Designing a minibinder for a nuclear transport factor 2 family protein

The target is a nuclear transport factor 2 family protein from Nocardioides: MAKSVAERHEIVERYLGLVASGTAAQIMELYAAEPTLEDPVGSAPRVGRAAVEEFYESIQDLETETTLREFHGSGDNAAAFAFDVVTKTGDLSVAVSAIEVMEFDDAGKITHMRAYWHADTDMTMS

The starting binder is: MFEELLEEFLEFLDENNPGNPLYAAVIFLQRGIEMLKDLSVEELKERKKEEKEIAKEYAKSDKAKRLALRAIDVVFDTEIEKAKKQ

The structures and binding effects described here are computed, and none has been measured.

What does changing the binder's isoleucine 33 to glutamine do to binding? Ile33 rests against the target's Leu92. The substitution is predicted to strengthen binding. Gln33 keeps that contact and adds a hydrogen bond to the target's Asp91, so an amide probably suits this partly polar loop. This mutant becomes the parent sequence, the best design so far, on which the next is built.

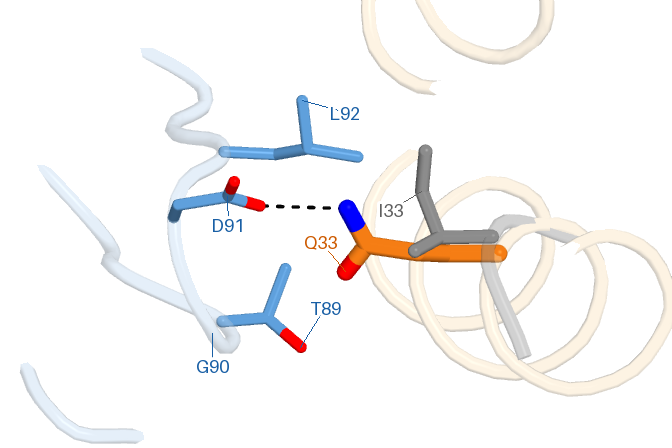
Isoleucine 33 to glutamine near target Asp91 and Leu92, with the old side chain gray, the new one orange and target residues blue. Here and below, any dashes link polar atoms that lie close in one sampled model; the text goes by what most predictions agree on, which may be fewer bonds.

Does asparagine 17 to aspartate gain or lose affinity? Asn17, in a binder loop, has no steady target contact. The prediction is neither. Asp17 touches the target's Ser43 and hydrogen-bonds to the Ala44 backbone, apparently to little benefit. The parent stays.

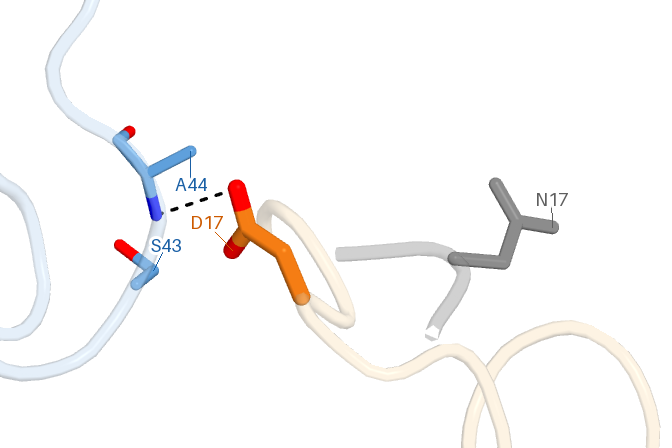
Asparagine 17 to aspartate near target Ser43 and Ala44, with the old binder overlaid on the new pose.

True or false: asparagine 20 to glutamine, alanine 25 to lysine and alanine 71 to tyrosine together weaken binding? The old residues touch the target's Phe55, Val94 and Met123, and Met125, respectively. True, and the predicted loss is large. No reliable bound structure emerges. Large side chains may not fit where the alanines sit, though no single substitution can be blamed.

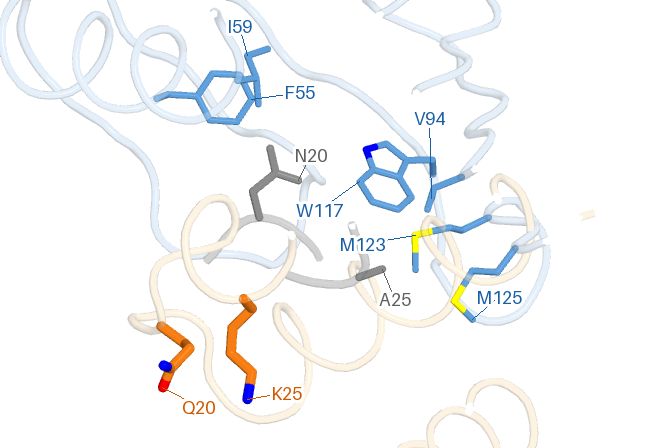
Asparagine 20 to glutamine and alanine 25 to lysine, overlaid on the parent's pose near target Phe55, Val94 and Met123.

Does valine 26 to lysine strengthen, weaken or preserve binding? Val26, on the binder's second helix, nestles against the target's Thr87, Thr89 and Val94. It weakens binding greatly, by this estimate. The model cannot place the mutant with confidence, probably because a long, charged side chain suits this snug strand surface poorly.

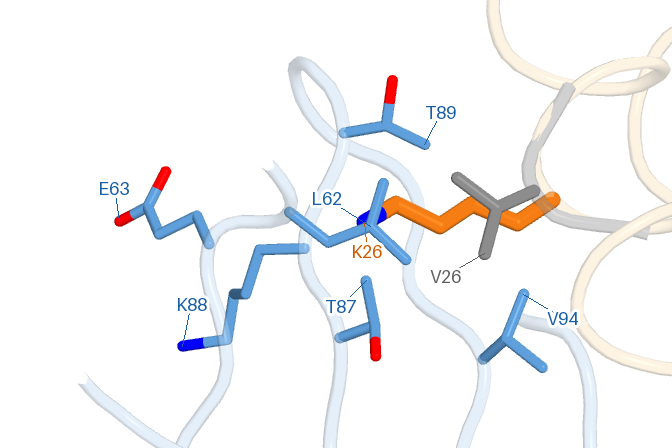
Valine 26 to lysine, overlaid on the parent's pose near target Thr87, Thr89 and Val94.

What does glutamine 30 to arginine do? Gln30 touches and hydrogen-bonds to the target's Thr89. Predicted binding holds steady. Arg30 makes the same contacts, and its charge finds no evident partner. Glutamine stays.

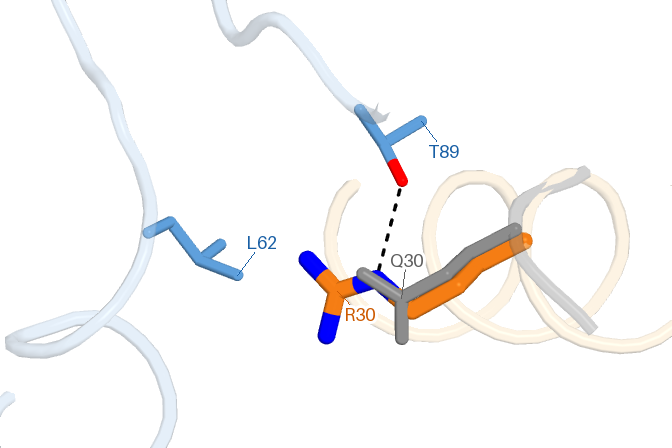
Glutamine 30 to arginine near target Leu62 and Thr89.

Is affinity gained or lost with asparagine 17 to aspartate, glutamine 30 to glycine and threonine 78 to histidine together? Asn17 lacks a steady partner, Gln30 bonds to the target's Thr89, and Thr78 touches its Leu92. The mutant gains predicted affinity and becomes the parent sequence. Asp17 meets the target's Ser43 and Ala44, and His78 lies against Asp91 and Leu92. The backbones of the binder's Gly30 and Val26 hydrogen-bond to Thr89, while Gln33 trades its bond to the Asp91 side chain for one to the Thr89 backbone. Glycine may let the helix sit closer, but the credit belongs to the combination.

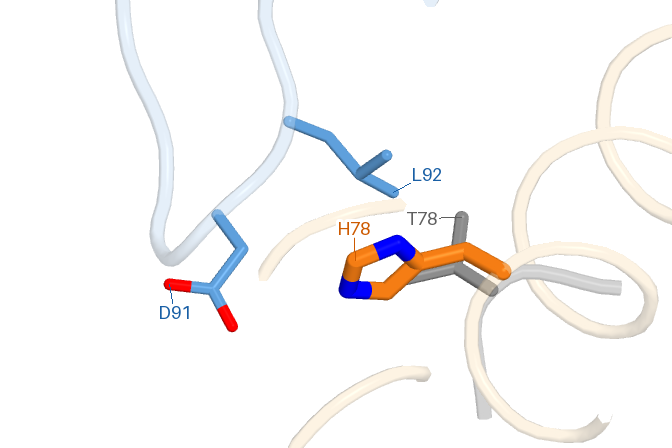
Threonine 78 to histidine near target Asp91 and Leu92.

True or false: valine 26 to isoleucine, leucine 29 to tyrosine and arginine 70 to serine together weaken binding? Val26 sits on the target's Thr87, Thr89 and Val94, and Leu29 on Leu92 and Met125. Arg70 touches Met125 and hydrogen-bonds to the backbone of Ala119 and Met123. True, the model predicts much weaker binding and finds no dependable pose. Crowding and the loss of arginine's bonds could both contribute.

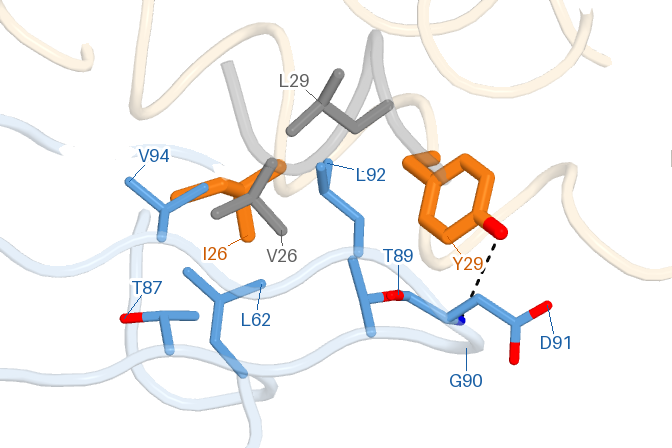
Valine 26 to isoleucine and leucine 29 to tyrosine near target Thr89, Leu92 and Val94.

Does leucine 67 to isoleucine strengthen, weaken or preserve binding? Leu67, on the binder's fourth helix, touches the target's Met123 and Met125. It preserves binding, by this estimate. Ile67 contacts the target's Ala119 instead, seemingly an even trade of nonpolar contacts. Leucine stays.

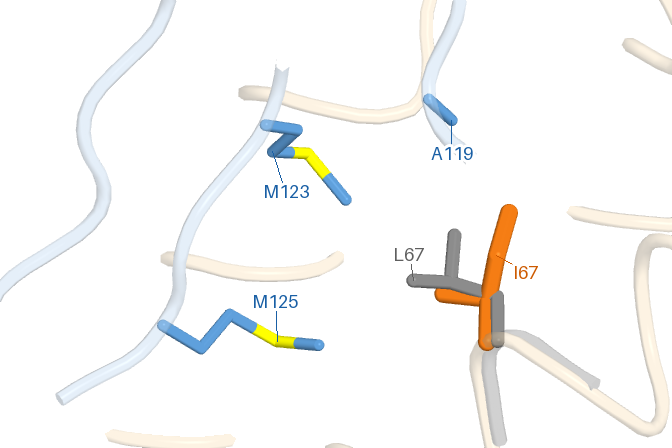
Leucine 67 to isoleucine near target Ala119, Met123 and Met125.

What does arginine 70 to phenylalanine do? Arg70 lies along the target's Met125 and bonds to the backbone of Ala119 and Met123. Predicted binding weakens sharply, and no convincing complex forms. A phenyl ring cannot donate hydrogen bonds to backbone carbonyls, which is probably arginine's main job here.

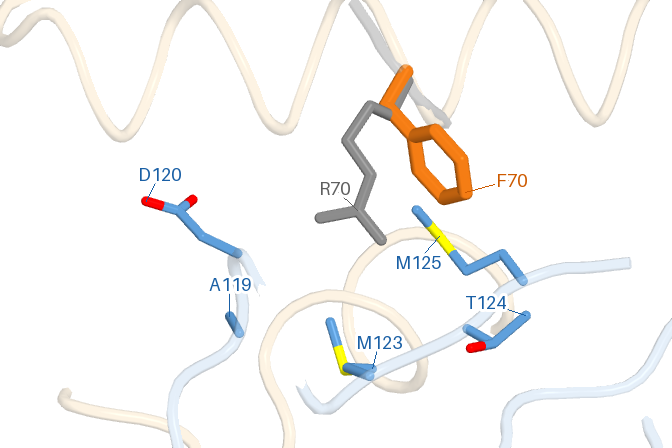
Arginine 70 to phenylalanine, overlaid on the parent's pose near target Ala119, Met123 and Met125.

Is affinity gained or lost with leucine 22 to threonine, valine 26 to tyrosine and valine 74 to asparagine together? Leu22 touches the target's Val94 and Val96, Val26 its Thr87, Thr89 and Val94, and Val74 its Leu92 and Met125. Predicted affinity falls steeply. Thr22 loses Val96, and Tyr26 leaves Val94 while reaching Leu62 and Lys88. Asn74 adds a bond to the Met125 backbone, but together the substitutions probably sacrifice too much nonpolar fit.

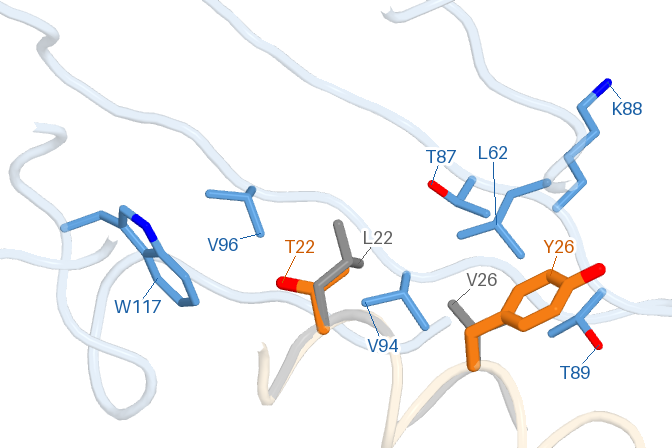
Valine 26 to tyrosine and leucine 22 to threonine near target Thr87, Thr89, Val94 and Val96.

True or false: histidine 78 to asparagine weakens binding? His78 lies against the target's Asp91 and Leu92. False, it is predicted to bind about as well. Asn78 keeps only Leu92, and the backbone bonds from binder positions 26 and 30 to the target's Thr89 disappear, so those seem dispensable here. Histidine stays.

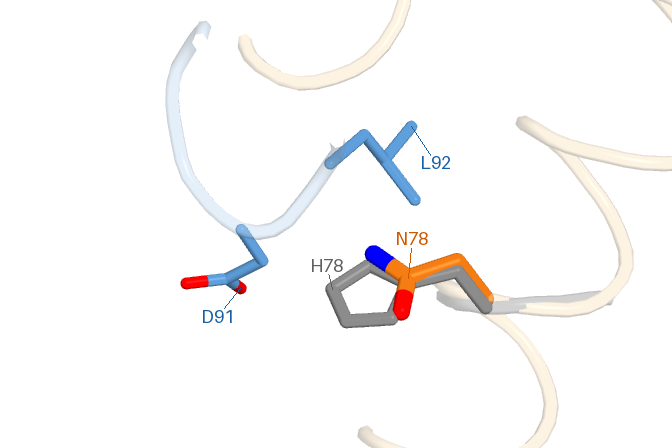
Histidine 78 to asparagine near target Asp91 and Leu92.

Does reverting aspartate 17 to asparagine strengthen, weaken or preserve binding? Asp17 touches the target's Ser43 and Ala44 and bonds to the latter's backbone. The estimate is that binding is preserved. Asn17 merely touches Ala44, suggesting that positions 30 and 78 account for the earlier joint gain. Aspartate stays.

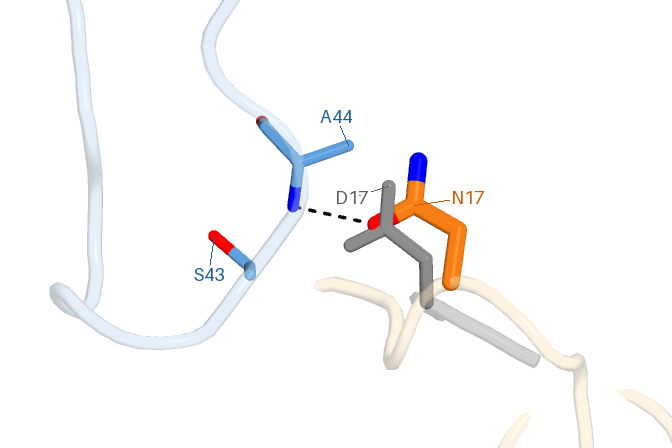
Aspartate 17 to asparagine near target Ser43 and Ala44.

What does alanine 25 to valine do? Ala25 faces the target's Val94 and Met123. Modelled binding strengthens. Val25 keeps both and reaches Met125, probably filling spare room in this hydrophobic patch. The binder's Asn20 also leaves the target's Phe55 and hydrogen-bonds to Asp39. This mutant becomes the parent sequence.

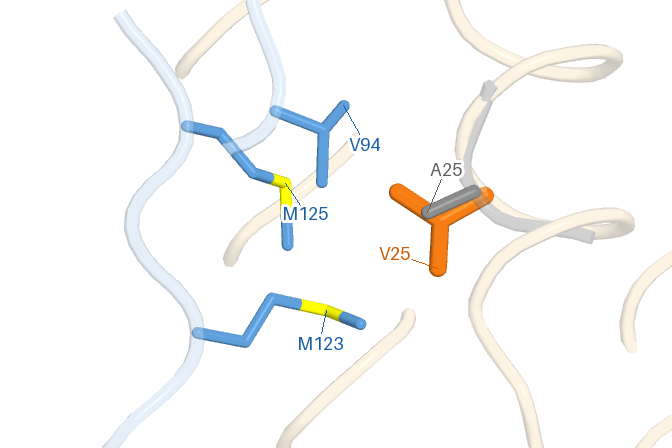
Alanine 25 to valine near target Val94, Met123 and Met125.

Does histidine 78 to isoleucine gain or lose affinity? His78 contacts the target's Asp91 and Leu92. It loses predicted affinity. Ile78 touches only Leu92, and the binder's Leu29 slips off that residue. The backbone bonds to the target's Thr89 vanish too, but asparagine lost them harmlessly, so a likelier reason is that a polar side chain is preferred beside Asp91.

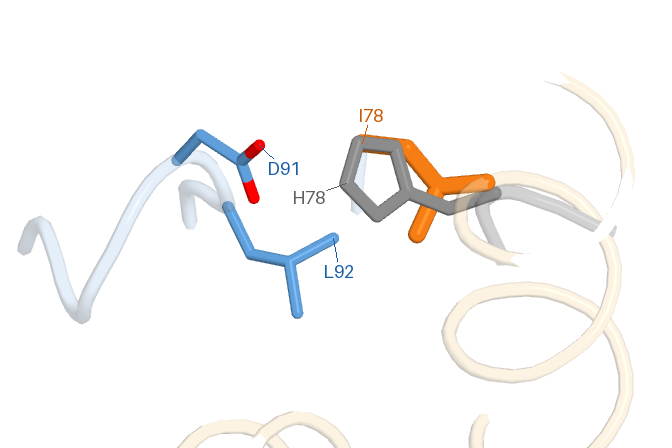
Histidine 78 to isoleucine near target Asp91 and Leu92.

True or false: leucine 22 to tyrosine weakens binding? Leu22 now touches the target's Val94 and Met123. False, computed binding is about the same. Tyr22 lies on Val94 and Val96 and hydrogen-bonds to Thr87 and the Val94 backbone. The binder's Asn20 loses a bond to the target's Asp39, which may offset these gains. Leucine stays.

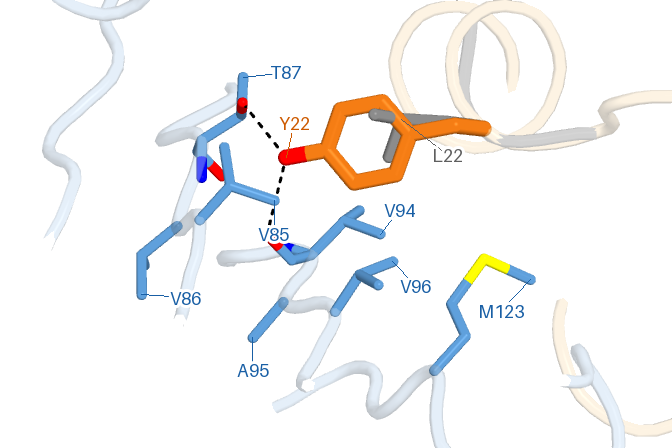
Leucine 22 to tyrosine near target Thr87, Val94 and Val96.

Does glutamine 33 to histidine strengthen, weaken or preserve binding? Gln33 bonds to the backbone of the target's Thr89 and Asp91 and touches Gly90 and Leu92. It weakens binding, by this estimate. His33 makes no lasting contact, perhaps because its stiff ring cannot reach into the loop as glutamine does.

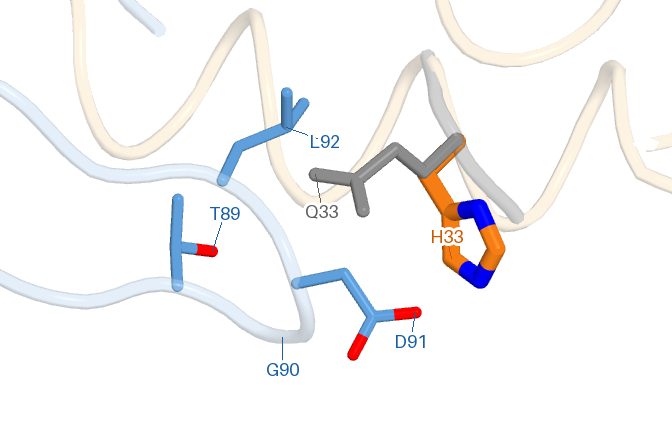
Glutamine 33 to histidine near target Thr89, Gly90, Asp91 and Leu92.

What does glutamine 33 to methionine do? Gln33 holds the target's loop through the backbone of Thr89 and Asp91. Binding is predicted to weaken. Met33 touches the target's Thr89 and Leu92 but makes no hydrogen bonds, so length and flexibility seem insufficient without the amide.

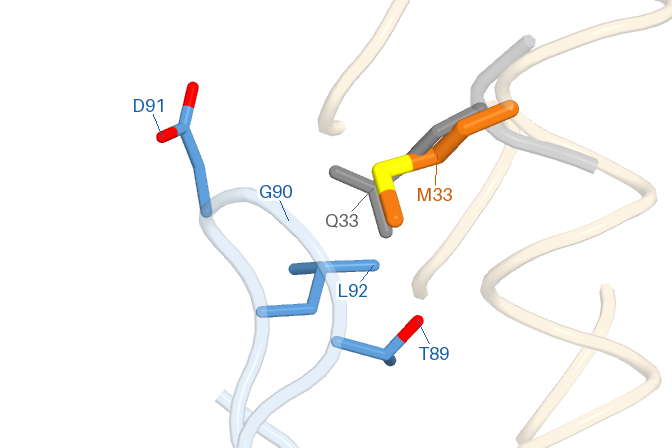
Glutamine 33 to methionine near target Thr89, Gly90, Asp91 and Leu92.

The best design overall carries Asp17, Val25, Gly30, Gln33 and His78. It has a confidently modelled interface and is predicted to bind far better than the starting binder: MFEELLEEFLEFLDENDPGNPLYAVVIFLGRGQEMLKDLSVEELKERKKEEKEIAKEYAKSDKAKRLALRAIDVVFDHEIEKAKKQ

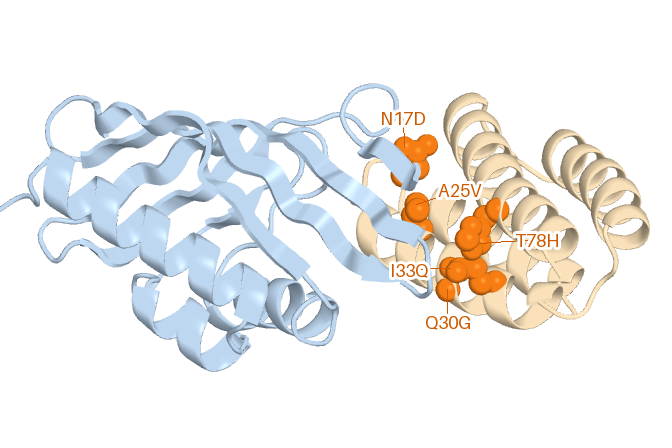
The final complex, with the target pale blue, the binder pale orange and side chains that differ from the start as orange spheres.

Against this target, the predictions favor a close nonpolar fit bordered by hydrogen bonds. Valines at binder positions 25 and 26, with Leu22, Leu29, Ala71 and Val74, cover the target's Leu92, Val94, Met123 and Met125. At the border, they favor glutamine at binder position 33 and arginine at 70, both bonding to target backbone, and a polar residue such as histidine or asparagine at 78. Gly30 is favored only in combination. The binder's Arg66 and Lys82 form salt bridges with the target's Asp120 and Asp91, though their value is untested. Binder positions 17, 22 and 67 tolerate the single swaps tried. The predictions argue against lysine at 26, phenylalanine at 70, isoleucine at 78, and isoleucine, histidine or methionine at 33, and they suggest caution in putting several bulkier side chains into the nonpolar center at once.